The target is a DUF83 domain-containing protein from Archaea: MKREIISDIYDMIRKGIENYRAATDVVTKTDIYDIIEDTFNSLLKVEDDAISVEEVSRCLREAYFERKSPMERTQKQMLEVIIQRGILNTFAKPVRGEVSIESSDDNYGKNVKIRLVGTADRVEDDCVVMFRIVKELPEIPYAEHFMQMNAYLHIFNKEEGVIAYFDNDGNEVEFIVPKNEALYKETIRRVRILHTLLKNGVVPVVEPSNMCSTCPYNELCYYPSEDKERIGFWSRGRWSELRKQGSREEKVW

The starting binder is a nanobody, numbered sequentially like the target: EVKLVESGGGLVQPGGSLRLSCAASGRTSSLKSIGWYRQTPGKQRDLVAGIVLDRILLYGDSVKGRFTISRDNTKNTVYLQMNSLKPEDTAVYYCAASHGLLFFEERIDYWGQGTQVTVSS

Predicted starting complex, target first:
């Protein structure tokens, strides 16, 4: 199992280099960087006229900066994303879904329809499946992934989801996660907020959390002294209780 | 260690029905998923049906609506009811089980010996 997954990723990269060489006669270090960048951009392209599940499941300020002032990524950062997707594609049959969300934030009293879009790793008859590669296997689903899964459960009308985590040693843990209506209402509210703020050019409120330690937009992110009631969802106290609904069920035969 | 033993295969006319059984024995208490794969000669194994956590049902696209998977916990037995059989259903049917929630071929921990199903035209 571990050897097959790692071998598949190396084969994907090797074949990409070979195909590039066949097209150009010569492969240089610059050519390899162009392949990496083109592959990365095709994997993470953000649709201009929609809001993605991933965007609203992470910090809204990060999502805003990624749209308005995207930082440049190193080749190593891009390659890490490509490798992880390659591993996960061994098991995935990606399914794109979307839902239309009505909003009354228009000053003219008209309803505006906002597209919430995303791609699930697998959609089965009775469940949605997500795969994630992490440095450390969690005891309960990571918050971002719990919100992402809940969005997919509503988009694909399934009652339960499976989140499978893999670490770099091939260890794994799996969680079964039920649909949660309160969390979906929060997701919808975040879609409306992000859509409005992007339209108006207004930076979302801060959402200090453990996600900030790896956030690429730390230098752009300002934490003014603010009333705690004006901080975002991920910094409020209740979300950790919602994600405890995920479980590693010890079903016996 | 878990042992899976299939039974119920055979020859049937198109449009007919068969019921396959898979008896699981050994240390079955940690199994989370169980079901059926099939293999046509010269081809890869295909998902037929699966049960995850005794409630999440999976079916291959080609068998939806015709096949039904069920389980009898009192006998550690999983059944595959196959109705409206077609010549394309001719294959060796394998019982498969996993300790995990993912019922993919690569995640199967235990395979049975297989039982032949032949649907003759």
């Amino acid at each position: 199992m571990k050897r097959e997954i790692i071998s598949d990723i190396y084969d994907m990269i090797r074949k990409g280099i070979e195909n590039y060489r066949a097209a150009t006669d010569v492969v240089t270090k610059t050519d390899i960087y162009d392949i990496i960048e083109d592959t990365f951009n095709s994997l993470l392209k953000v649709e201009d006229d929609a809001i993605s599940v991933e965007e609203v499941s992470r910090c809204l300020r990060e999502a805003y900066f990624e749209r308005k002032s995207p930082m440049e990524r190193t080749q190593k950062q891009m390659l890490e994303v490509i490798i992880q997707r390659g591993i996960l594609n061994t098991f995935a049959k990606p399914v794109r879904g979307e839902v239309s969300i009505e909003s009354s934030d228009d000053n003219y009293g008209k309803n505006v329809k906002i597209r919430l879009v995303g791609t699930a790793d697998r959609v089965e008859d009775d469940c949605v499946v997500m795969f994630r590669i992490v440095k450390e296997l969690p005891e309960i689903p990571y918050a971002e992934h719990f919100m992402q899964m809940n969005a997919y459960l509503h988009i694909f009308n399934k009652e339960e989801g499976v989140i499978a985590y893999f670490d770099n040693d091939g260890n794994e843990v799996e969680f079964i996660v039920p649909k949660n209506e309160a969390l979906y209402k929060e997701t919808i509210r975040r879609v409306r907020i992000l859509h409005t703020l992007l339209k108006n050019g207004v930076v979302p409120v801060v959402e200090p959390s453990n996600m900030c330690s790896t956030c690429p937009y730390n230098e752009l992110c300002y934490y003014p002294s603010e009333d705690k009631e004006r901080i975002g969802f991920w910094s409020r106290g209740r979300w950790s209780e919602l994600r405890k609904q995920g479980s590693r069920e010890e079903k016996v035969w | 260690e878990v042992k899976l033993v299939e039974s119920g295969g055979g020859l049937v006319q198109p449009g007919g029905s068969l019921r396959l059984s898979c008896a699981a024995s050994g240390r079955t208490s940690s199994l989370k998923s169980i079901g059926w794969y099939r293999q046509t000669p010269g081809k890869q194994r295909d998902l037929v049906a699966g049960i995850v956590l005794d409630r999440i049902l999976l079916y291959g696209d080609s068998v939806k609506g015709r096949f039904t998977i069920s389980r009898d916990n009192t006998k550690n037995t999983v059944y595959l009811q196959m109705n409206s059989l077609k010549p394309e259903d001719t294959a060796v049917y394998y019982c498969a089980a996993s300790h995990g929630l993912l019922f993919f071929e690569e995640r199967i921990d235990y395979w049975g010996q297989g039982t032949q199903v032949t649907v003759s035209s």

All structures and binding outcomes here are predictions, with no experiments behind them.

What is the verdict on Leu53Gln in the binder?

Result: Neutral for predicted binding, so the starting design remains the running best. In CDR2, Leu53 rests against target Ile176 and Lys251, while glutamine keeps only Ile176. The binder shifts, loosening its contact with target Trp253 but bringing its Leu101 against target Phe175 and Ile176, which may compensate.

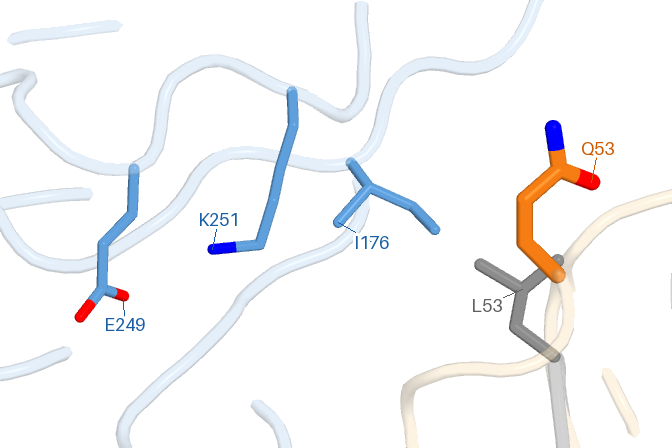
Leu53Gln, with the old side chain gray, the new one orange, and target Ile176, Glu249 and Lys251 blue. Dashes in these pictures mark polar contacts in a single prediction; the text goes by what most predictions agree on, which may be fewer bonds.

Does Leu53Trp strengthen the binder's hold on the target?

Result: No, predicted binding gets weaker. The mutant cannot be placed reliably on the target. A rigid indole may be too bulky for the space beside target Ile176, which accepts leucine or glutamine.

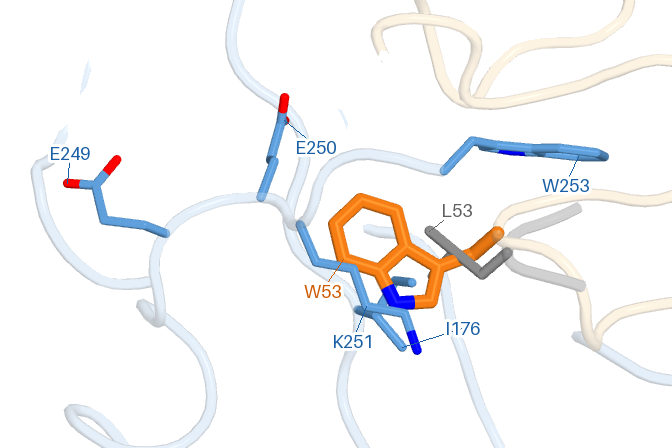
Leu53Trp with target Ile176, Glu249, Glu250, Lys251 and Trp253.

Does Ile56His leave affinity intact?

Result: No, predicted affinity drops sharply. Ile56 in CDR2 lies against target Asp126 and Cys127, and with histidine no dependable complex emerges. A flat, polar ring is probably a poor substitute for aliphatic packing here.

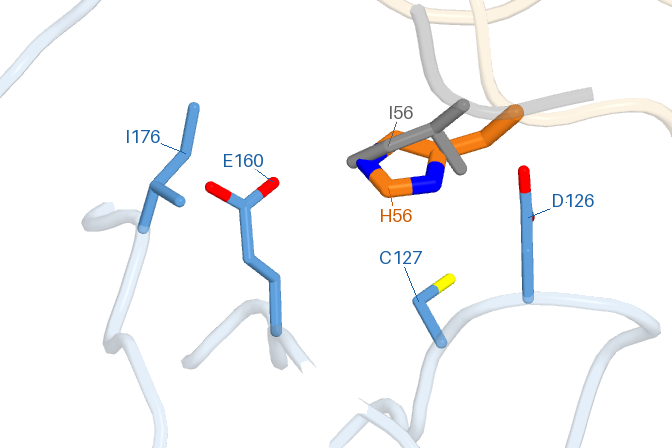
Ile56His with target Asp126, Cys127, Glu160 and Ile176.

Does Tyr59His hurt binding?

Result: No, it is predicted to help, and this mutant becomes the running best. Tyr59 in CDR2 has a backbone hydrogen bond with target Asp125. Histidine preserves it and adds hydrogen bonding through its side chain, suggesting that the shorter ring puts a donor within reach of the carboxylate.

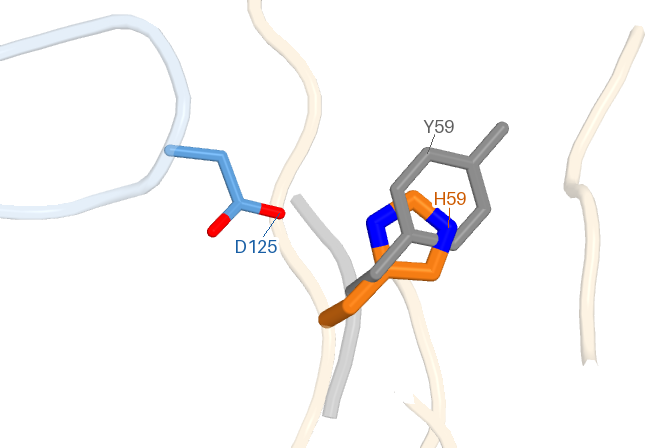
Tyr59His with target Asp125.

If you tried Leu101Gln, what would you anticipate?

Result: A large decline in predicted binding. Leu101 in CDR3 sits on target Val162 and Glu174, with a backbone hydrogen bond to the latter. The mutant has no convincing docked arrangement, plausibly because covering the valine with a polar amide is costly.

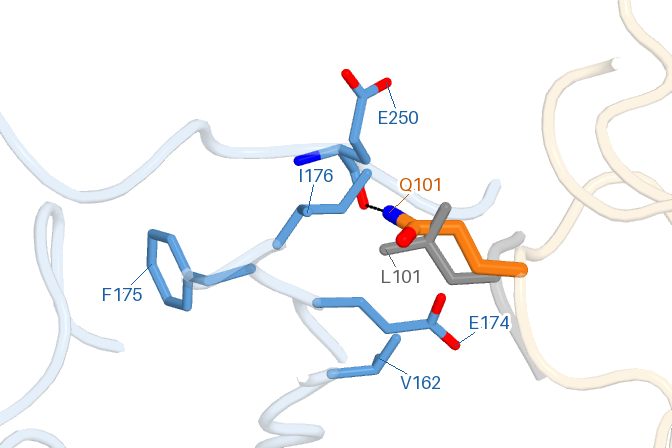
Leu101Gln with target Val162, Glu174, Phe175 and Ile176.

What is the verdict on Leu53Arg + Ile56Leu + His59Tyr + Gly100Arg?

Result: Detrimental to predicted binding. Binder Arg53 forms salt bridges with target Glu249 and Glu250, and Arg100 in CDR3 pairs with target Glu172. However, binder Leu56 loses target Cys127, and Tyr59 only grazes target Asp125. Those losses may outweigh the new charge pairs, though no mutation can be blamed alone.

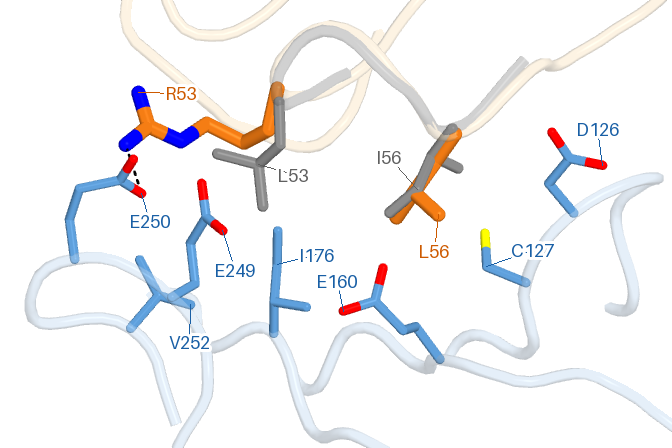
Leu53Arg and Ile56Leu with target Asp126, Cys127, Glu160, Ile176, Glu249 and Glu250.

Does Leu58Ile + Gly100Arg strengthen the binder's hold?

Result: No, predicted binding stays roughly where it was, and the running best still carries only Tyr59His. Ile58 in CDR2 meets target Glu124 as leucine did. Where glycine made little contact, Arg100 bridges to target Glu172, and binder Leu102 gains target Val129, Val162 and Glu174. The contacts do not explain the lack of benefit.

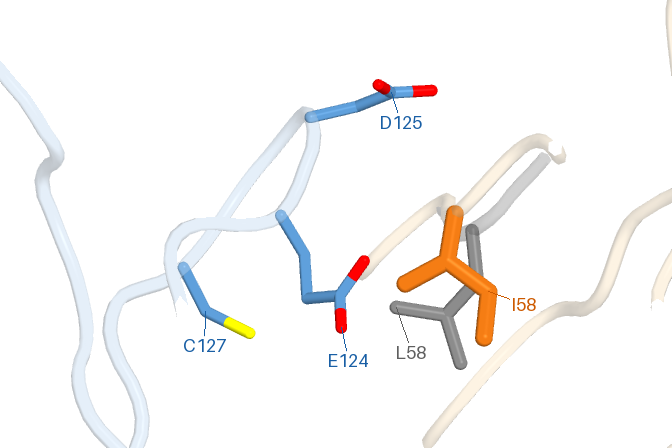
Leu58Ile with target Glu124, Asp125 and Cys127.

Does Leu31Phe + Lys32Phe + His59Asn + Arg107His leave affinity intact?

Result: No, predicted affinity falls steeply, and the binder's placement becomes uncertain. In CDR1, Leu31 lay against target Trp253, while Lys32 hardly reached the target. Binder His59 bonded to target Asp125, and Arg107 in CDR3 paired with target Glu172. Mostly uncharged histidine would probably weaken that salt bridge, but the effects cannot be separated.

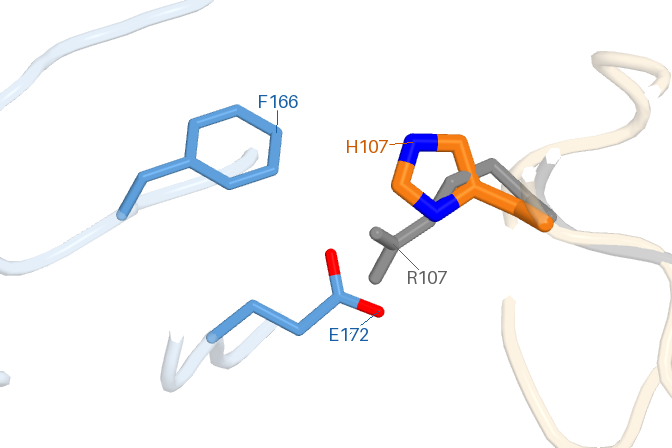
Arg107His, laid onto the earlier design's pose, with target Phe166 and Glu172.

Does Ser29Thr + Arg55Ser + Leu101Arg + Arg107Phe hurt binding?

Result: Yes, it badly hurts predicted binding, leaving no reliable complex. Ser29 in CDR1 was peripheral, but binder Arg55 and Arg107 formed salt bridges with target Glu160 and Glu172, respectively. Removing those charges could be responsible, as could putting a charge where binder Leu101 covered target Val162.

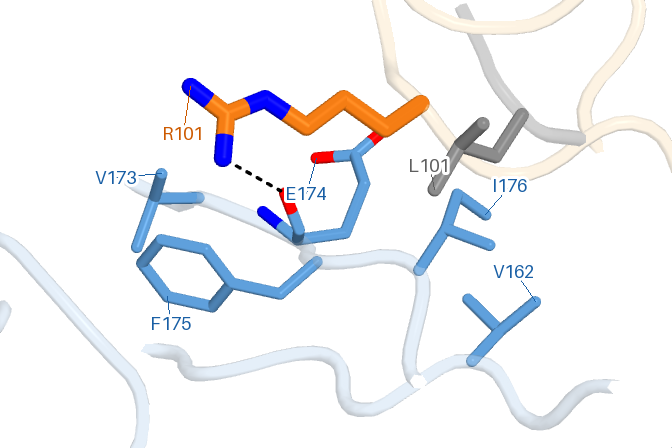
Leu101Arg with target Val162, Val173, Glu174, Phe175 and Ile176.

What would you anticipate from Leu53Gln + Leu58Ile + Gly100Arg + Phe104Tyr?

Result: An improvement in predicted binding, and all four mutations enter the running best. In CDR3, Tyr104 gives up target Phe91, keeps Arg122 and Phe131, and hydrogen-bonds to Glu124, which binder Ile58 also touches. Binder Gln53 hydrogen-bonds to target Glu250, Arg100 pairs with target Glu172, and Leu102 gains target Val129 and Val162. The other mutations were neutral earlier, so the tyrosine hydroxyl is a plausible contributor, but it is not tested alone.

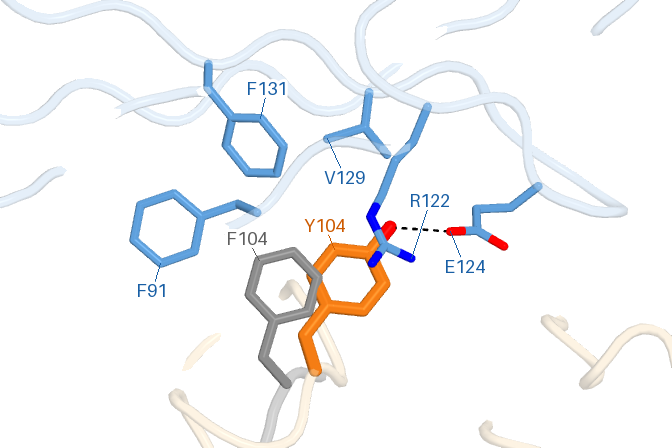
Phe104Tyr with target Phe91, Arg122, Glu124, Val129 and Phe131.

What is the verdict on Gln53Glu + Ile58Leu + Arg100Gly + Tyr104Phe?

Result: Detrimental to modelled binding. Three mutations are reversions, and the salt bridge to target Glu172, the hydrogen bond to target Glu124 and the added packing of binder Leu102 all disappear. Binder Glu53 keeps target Ile176 but loses the bond to Glu250, whose like charge may repel it.

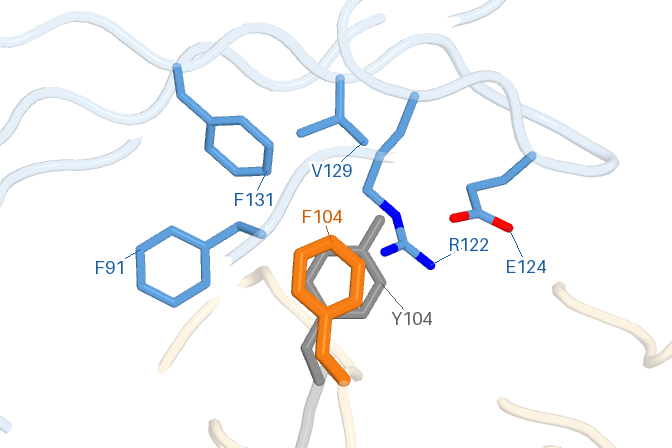
Tyr104Phe with target Phe91, Arg122, Glu124, Val129 and Phe131.

Does Lys32Ser + Arg55Lys + Leu57Gly + Arg100Glu strengthen the binder's hold?

Result: No, predicted binding gets much weaker, with no trustworthy docking. Binder Lys32 had no steady partner, but Leu57 in CDR2 bonded backbone to backbone with target Asp126, and glycine may loosen that segment. Binder Lys55 may pair less well than arginine with target Glu160, and Glu100 would face target Glu172 with a like charge. Any of these could contribute.

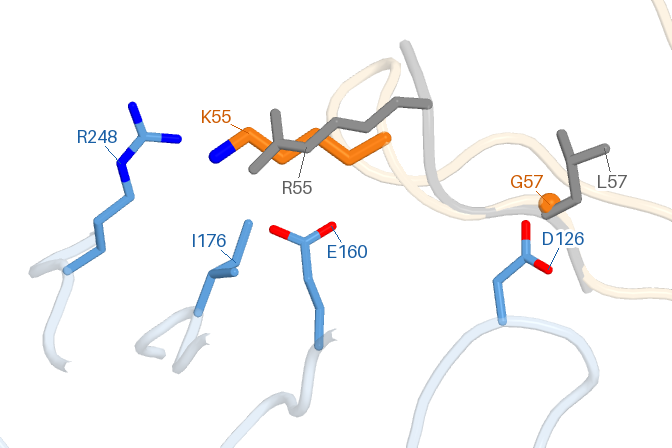
Arg55Lys and Leu57Gly, laid onto the earlier design's pose, with target Asp126, Glu160, Ile176 and Arg248.

Does Ile56Met + Arg100Lys leave affinity unchanged?

Result: No, predicted affinity actually increases, and both mutations join the running best. Binder Met56 retains target Asp126, Cys127 and Glu160 and also reaches Val162 and Ile176. Binder Lys100 still touches target Glu172 but loses the salt bridge and its contact with Val252. The longer, flexible methionine may fill a hydrophobic space, although its effect is not isolated.

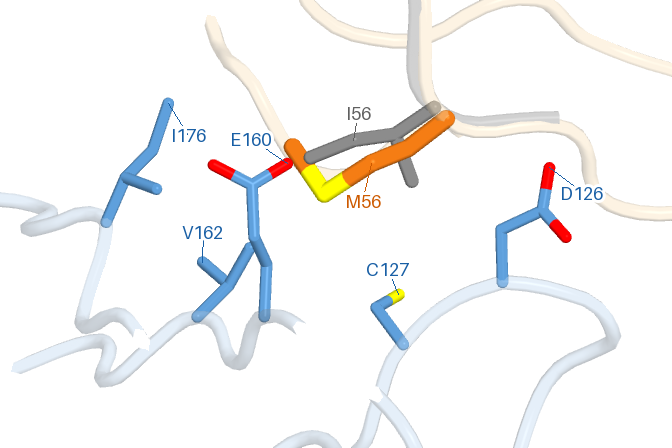
Ile56Met with target Asp126, Cys127, Glu160, Val162 and Ile176.

Does Arg55Tyr hurt binding?

Result: Yes, predicted binding suffers greatly, and the binder finds no clear position. Tyrosine cannot replace the salt bridge from Arg55 in CDR2 to target Glu160. As a lone mutation, this suggests that the charge pair is an anchor, though the ring may also fit poorly.

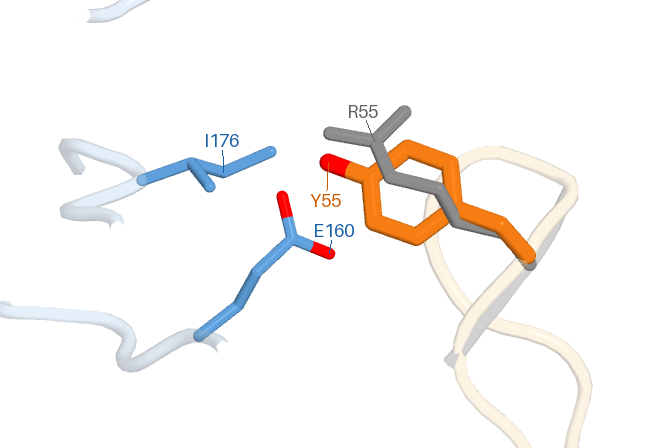
Arg55Tyr, laid onto the earlier design's pose, with target Glu160 and Ile176.

If you tried Leu102Gln, what would you anticipate?

Result: A steep decline in predicted binding. Leu102 in CDR3 covers target Val129, Phe131 and Val162. Glutamine keeps Phe131 and hydrogen-bonds to target Glu174 but leaves both valines. The binder shifts, and its His59 loses the backbone bond to target Asp125. This patch appears to need a nonpolar partner.

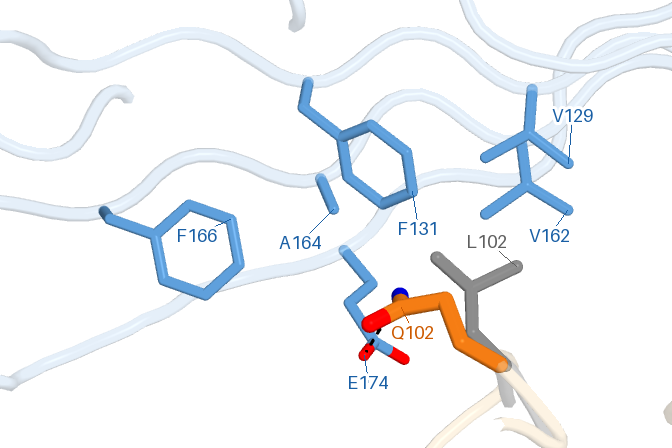
Leu102Gln with target Val129, Phe131, Val162 and Glu174.

What is the verdict on Glu106Gly?

Result: Beneficial for predicted binding, and the mutation is kept. Glu106 in CDR3 leaned on target Phe91, whereas glycine has no steady contact. Elsewhere, binder Gln53 gains target Val252. The contacts explain little, but glycine may relax the loop or remove an unfavorable charge near an acidic surface.

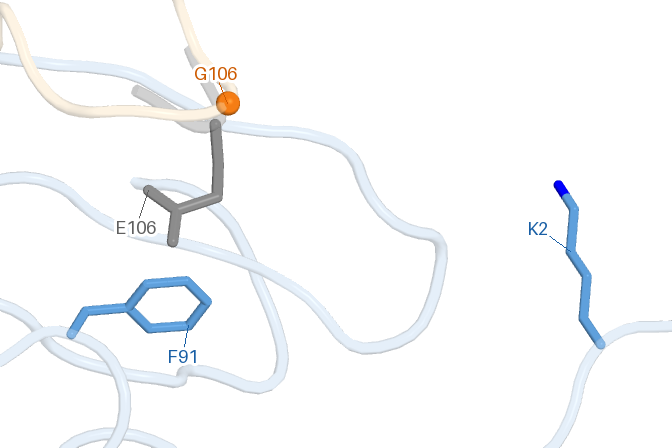
Glu106Gly with target Lys2 and Phe91.

The best design overall carries Leu53Gln + Ile56Met + Leu58Ile + Tyr59His + Gly100Lys + Phe104Tyr + Glu106Gly and is predicted to bind far better than the start: EVKLVESGGGLVQPGGSLRLSCAASGRTSSLKSIGWYRQTPGKQRDLVAGIVQDRMLIHGDSVKGRFTISRDNTKNTVYLQMNSLKPEDTAVYYCAASHKLLFYEGRIDYWGQGTQVTVSS

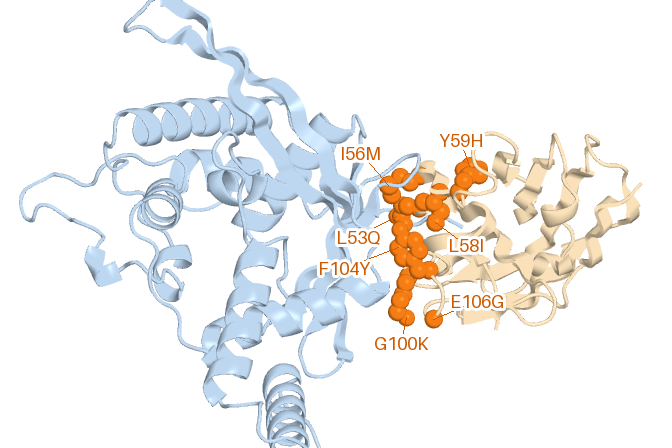
The final complex, with the target pale blue, the binder pale orange, and side chains that differ from the start as orange spheres.

The predictions favor a binder that covers the target's hydrophobic strands and meets the surrounding acids with donors and positive charges. Binder Leu101 and Leu102, joined by Met56, supply nonpolar packing across target Val129, Phe131, Val162 and Ile176, while binder Leu31 and Ile34 lie against target Trp253. Around this core, the favored design sets its Arg55 against target Glu160, Arg107 against Glu172 and Glu174, His59 against Asp125, Tyr104 against Glu124, and the Leu57 backbone against Asp126.

Binder positions 58 and 100 appear more tolerant, and glycine is preferred to glutamate at 106. The predictions argue against polar side chains at 56, 101 and 102, tryptophan at 53, and replacing Arg55. Extra salt bridges are no guarantee of better predicted binding.